Side-chain edits in a minibinder against an EssD-like domain

Covering a strand-rich surface of mixed polar and nonpolar side chains poses a chemical problem: a binder must bury the nonpolar groups while compensating the polar ones for the water they lose. Here the target is a type VII secretion system EssD-like domain-containing protein from Pseudomonadota, and the minibinder has 85 residues. All structures and binding effects, however plausible, are computed rather than measured.

Target sequence: MGLSDSGLHAKYRHNENGSLKSATAKIRTEDLGKGTSTNSSSRIFARNLGCEGDDAGHAIGNRLGGSGGKSNVFPQAPSVNRGEFRDFEGDVAESVKRGSNVIVRVVPQYDEGSTRPHSILYQARVDGSTESRIFLNPCSCNC

Starting binder: MSEKEREEVKIELNLKLDELEPVKDNKDRADEVIEDIFTIIFRKYFPHDREFVKKVLDLVFEILMDDEWDEELVEELVKLIKEYL

The starting design, which has no reliably modelled pose, is the first lead. Each round edits the current lead and is compared with it. Edits always refer to the binder, and each contact names the binder residue first.

Round 1 makes D28E in helix 2, and predicted affinity comes out even with the current lead. The longer side chain keeps the negative charge, but neither version yields a dependable pose in which to read contacts. The edit is dropped.

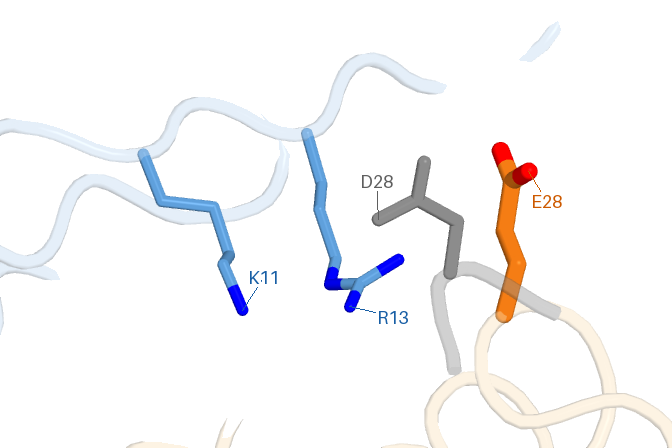
D28E near target K11 and R13, with the old side chain gray, the new one orange and target residues blue. The close-ups each come from a single predicted structure, whose polar contacts are dashed; the text goes by what most predictions agree on, which may be fewer bonds.

Round 2 combines R43Q in helix 2 with D58N in helix 3, which enhances predicted affinity. A credible pose appears, with N58 forming hydrogen bonds to target R125, including one through the backbone. Q43 has no persistent contact. The neutral amide at 58 may help anchor the helix, although neither edit is tested alone. Both are carried forward.

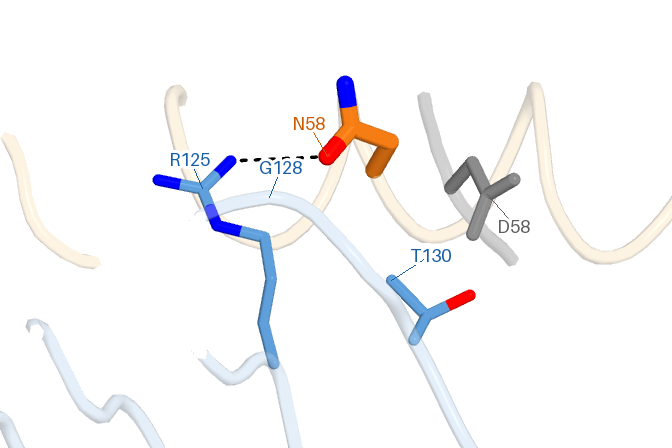
D58N with target R125, G128 and T130.

Round 3 pairs E32G in helix 2 with M65Q in helix 3, and modelled engagement wanes. E32 only grazes target R13 and K21, whereas M65 rests against H9, T24, A25, K26 and I103. The variant has no reliable pose. Losing methionine's nonpolar packing could explain this, as could glycine loosening the helix. Neither edit is kept.

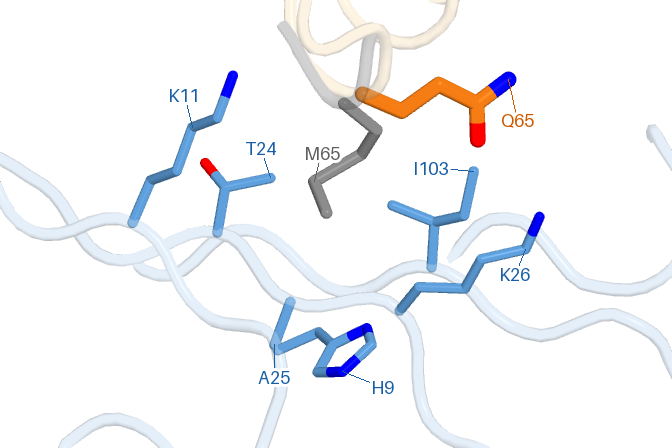
M65Q with target H9, T24, A25, K26 and I103.

Round 4 makes F38Y in helix 2, and predicted affinity comes out behind. F38 lightly brushes target R105 and Q123, while Y38 packs and hydrogen-bonds with Q123. Binder F61, however, loses its packing on target A124 and T130, which may offset the new bond. Phenylalanine stays.

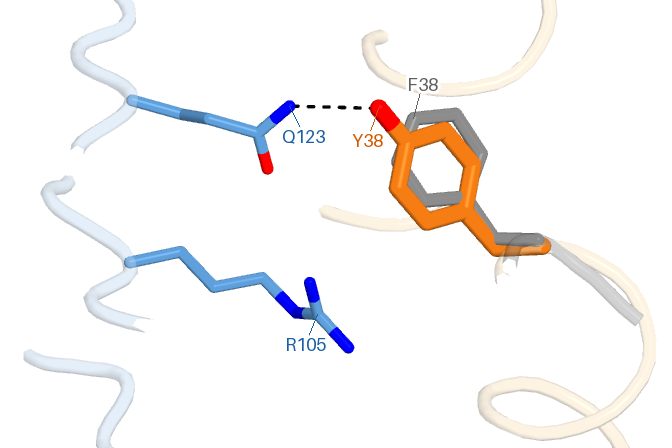
F38Y with target R105 and Q123.

Round 5 makes L57G in helix 3, which greatly enhances predicted affinity. Leucine's packing on target Q123 gives way to a backbone hydrogen bond, and the pose shifts. Binder F38, F42 and F46 gain packing on target L121, Q109 and S119, respectively. An unfavorable approach of K27 to target K11 disappears, as does the salt bridge from D31 to K11. Removing the bulky side chain probably lets the aromatic residues settle against the strands. G57 joins the lead.

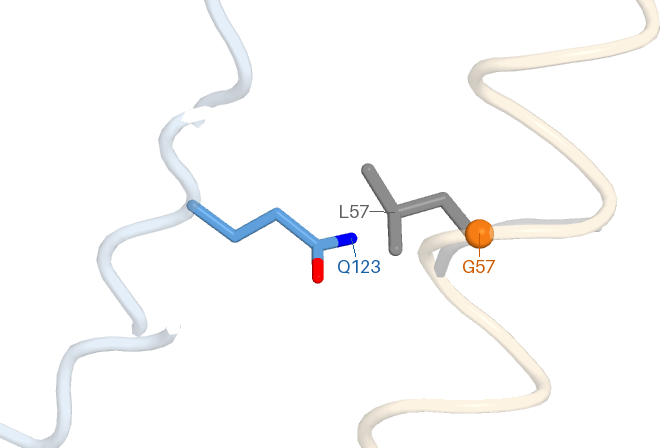
L57G with target Q123, the old binder superimposed on the new pose.

Round 6 combines E8R in helix 1 with E35D in helix 2, and modelled engagement intensifies. Position 8 has no lasting target contact either way. D35 keeps glutamate's salt bridges to target R13 and R105 and its hydrogen bond to S22, adding packing on R13 and a backbone hydrogen bond to R105. The pose shifts again: the aromatic contacts gained in round 5 go, but F38 packs on R105, and D31 and D36 pair with K11 and R13. The shorter acid may draw helix 2 toward these basic residues, though its effect is not isolated. Both edits are retained.

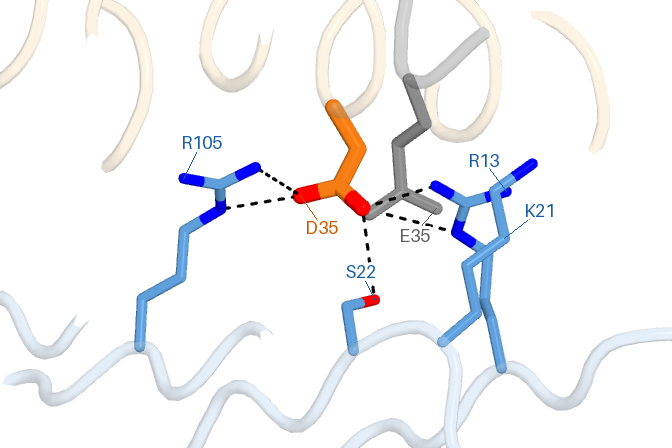
E35D with target R13, K21, S22 and R105.

Round 7 pairs F38Y with L59I in helix 3, and predicted affinity comes out about even. Y38 preserves the packing on target R105 and Q123 and adds a hydrogen bond to Q123, while position 59 makes no regular contact. N58 loses a backbone hydrogen bond to target T130, and F61 loses packing on V104, so gains and losses may cancel. The current lead stands.

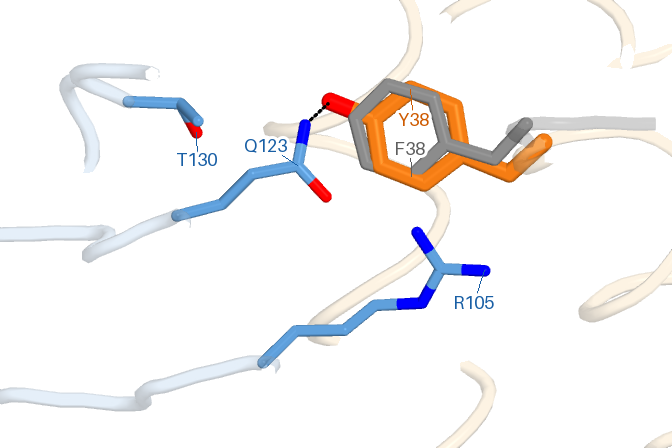
F38Y with target R105, Q123 and T130.

Round 8 makes M65T, which reduces predicted affinity. Of methionine's packing partners, target T24, A25, K26 and I103, threonine keeps only I103, while adding a hydrogen bond to R125. The pose shifts, breaking the salt bridge from D31 to K11. Together with round 3, this suggests that the patch suits a long, nonpolar side chain. M65 remains.

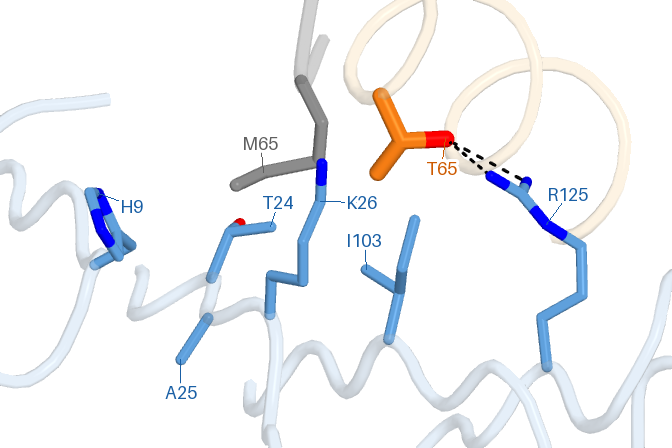
M65T with target T24, A25, K26, I103 and R125.

Round 9 combines F42Y in helix 2 with G57A, and modelled engagement wanes. F42 lies against target L121, Q123, S132 and I134. In a shifted pose, Y42 instead meets V107, Q109 and L121 and hydrogen-bonds to S119. G57 just skims target R125 and T130, whereas A57 makes a backbone hydrogen bond to Q123. D35 loses hydrogen bonds to S22 and R105. Either added group could displace the helices, and both edits are discarded.

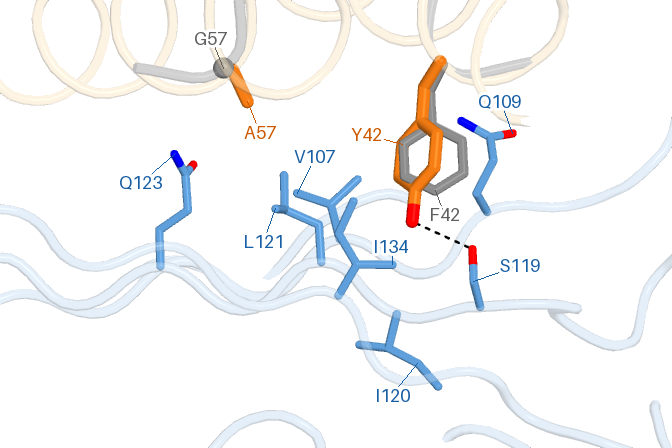
F42Y and G57A with target V107, Q109, S119, L121 and Q123, the old binder superimposed on the new pose.

Round 10 makes F46L in the loop after helix 2, and predicted affinity comes out far behind. Phenylalanine covers target S132 and I134, but leucine reaches only S132. Binder D35 and D36 also lose their salt bridges to target R13, although E32 gains one to K21. The larger ring may secure this end of the interface and thereby steady distant contacts. F46 stays.

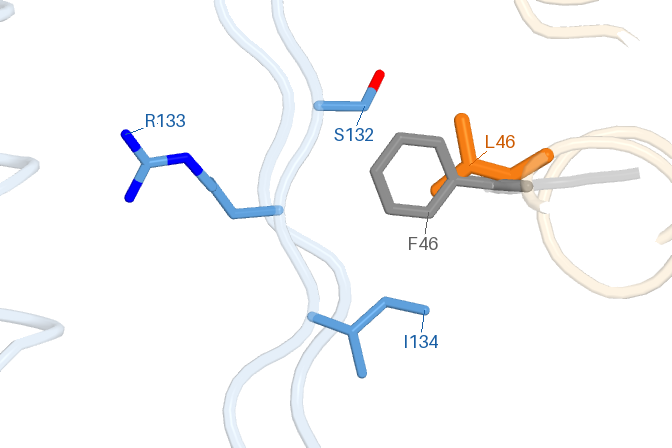
F46L with target S132, R133 and I134.

Round 11 pairs F42S with G57R, which sharply reduces predicted affinity. Serine gives up the ring's packing and scarcely reaches target Q109. R57 lies against target L121 and makes a backbone hydrogen bond to Q123, while the pose shifts and D36 loses R13. Lost nonpolar surface and added bulk are both plausible causes. Neither edit is adopted.

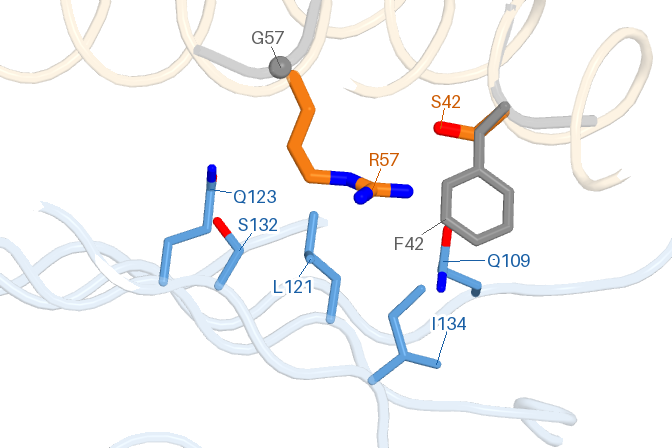
F42S and G57R with target Q109, L121, Q123, S132 and I134, the old binder superimposed on the new pose.

Round 12 makes F61Y and L64I in helix 3, and modelled engagement falls steeply. Y61 gains a hydrogen bond to target Q123 but loses phenylalanine's packing on T24, V104 and T130, and N58 loses hydrogen bonds to T130. I64 preserves leucine's backbone hydrogen bond to target K11. The contacts suggest a poorly accommodated hydroxyl, though isoleucine may contribute. The lead is unchanged.

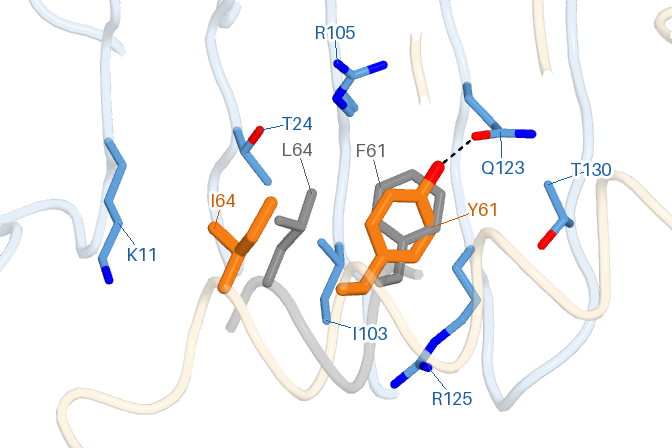
F61Y and L64I with target K11, T24, I103, R105, Q123, R125 and T130.

Round 13 combines E32D with K54Y in helix 3, and predicted affinity comes out far behind. Position 32 trades packing on target R13 for a salt bridge, and position 54 moves from target T130 to S132 and I134. The pose shifts, costing D35 and F38 contacts with R105 and D36 its bridge to R13. The tyrosine may intrude on the patch used by binder F42 and F46. Both edits are dropped.

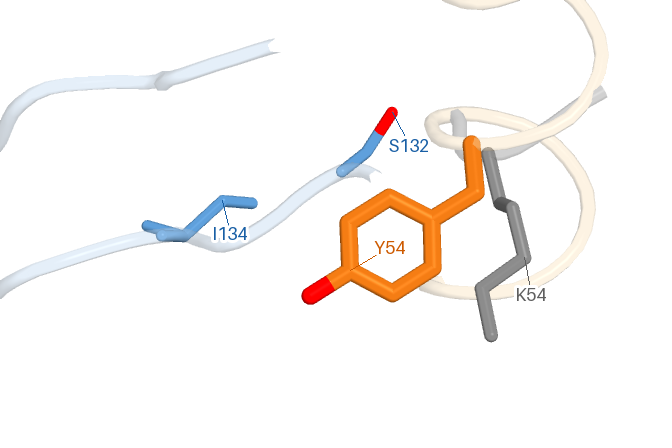
K54Y with target S132 and I134, the old binder superimposed on the new pose.

Round 14 pairs F38Y with F42Y, which greatly reduces predicted affinity. Y38 again adds a hydrogen bond to target Q123, but Y42 loses packing on Q123 and I134, and F46 loses S132 and I134. Because F38Y is tolerated in round 7, the hydroxyl at 42, alone or in combination, is the likelier cause. Both phenylalanines remain.

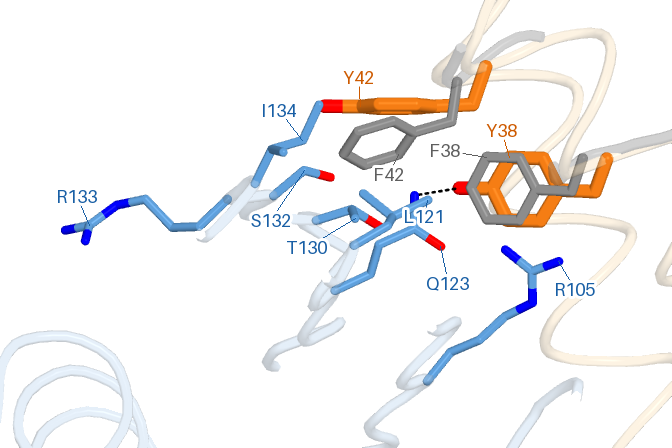
F38Y and F42Y with target R105, L121, Q123, S132 and I134.

Round 15 makes D35I and T39Y in helix 2, and modelled engagement drops sharply. D35 bridges target R13 and R105, and T39 hydrogen-bonds to R105, but the variant has no trustworthy pose. Replacing these small polar groups with bulkier ones probably deprives the arginines of partners. Neither edit is kept.

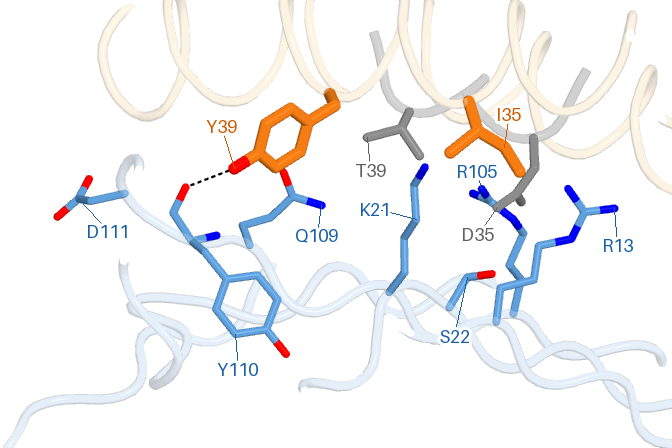
D35I and T39Y with target R13, K21, S22, R105 and Q109.

Round 16 combines E32W with D35E, and predicted affinity comes out behind. W32 extends glutamate's packing on target R13 to K21. E35 keeps both salt bridges and the bond to S22 but loses the R13 packing and the backbone bond to R105. As the pose shifts, D31 and D36 lose their bridges to K11 and R13. This fits round 6 in favoring aspartate, although tryptophan may share responsibility. The current lead is retained.

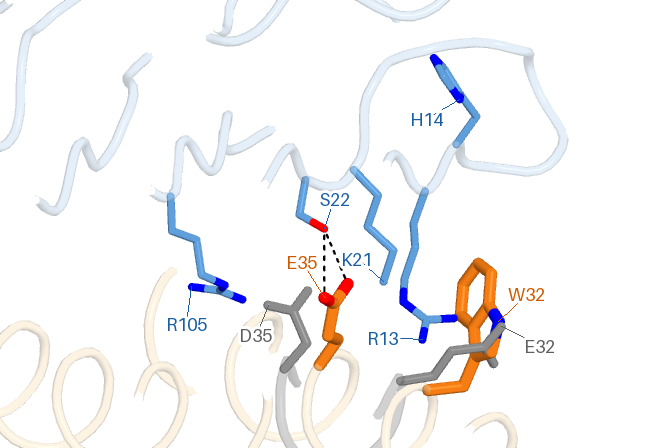
E32W and D35E with target R13, K21, S22 and R105.

The best design overall is the round 6 lead, carrying E8R, E35D, R43Q, L57G and D58N. It is predicted to bind far better than the start, with a confidently modelled interface.

Final binder: MSEKERERVKIELNLKLDELEPVKDNKDRADEVIDDIFTIIFQKYFPHDREFVKKVGNLVFEILMDDEWDEELVEELVKLIKEYL

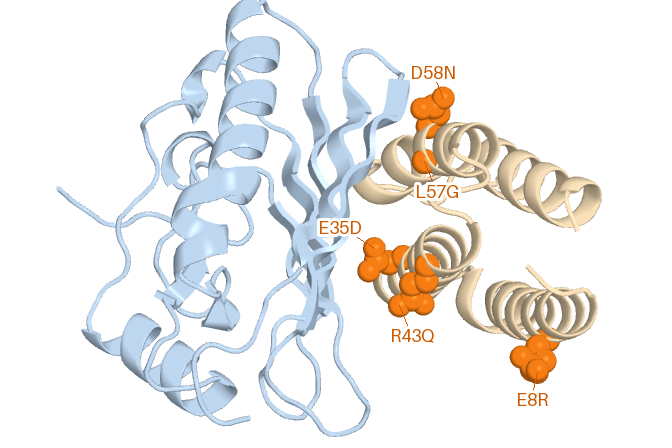
The final complex, with the target pale blue, the binder pale orange and side chains that differ from the start as orange spheres.

For this target, the predictions favor acids on helix 2, with D31 facing target K11, D36 facing R13 and K21, and a short D35 between R13 and R105, supported by T39. They favor phenylalanine at binder positions 38, 42, 46 and 61, covering target I103, L121, I134 and the nonpolar portions of R105 and Q123. Helix 3 fares best with glycine at 57, asparagine at 58 for hydrogen bonds to target R125, G128 and T130, and methionine at 65 against T24, A25, K26 and I103. Binder Q43 and E62 add polar contacts with target Q109 and R125.

The predictions argue against shrinking the side chains at 46 or 65 and, less cleanly because the edits are paired, against adding bulk at 57, removing the acid at 35 or replacing phenylalanine at 42 or 61. Tyrosine at 38 is neutral at best. In these models, a new hydrogen bond seldom pays when established packing is lost along with it.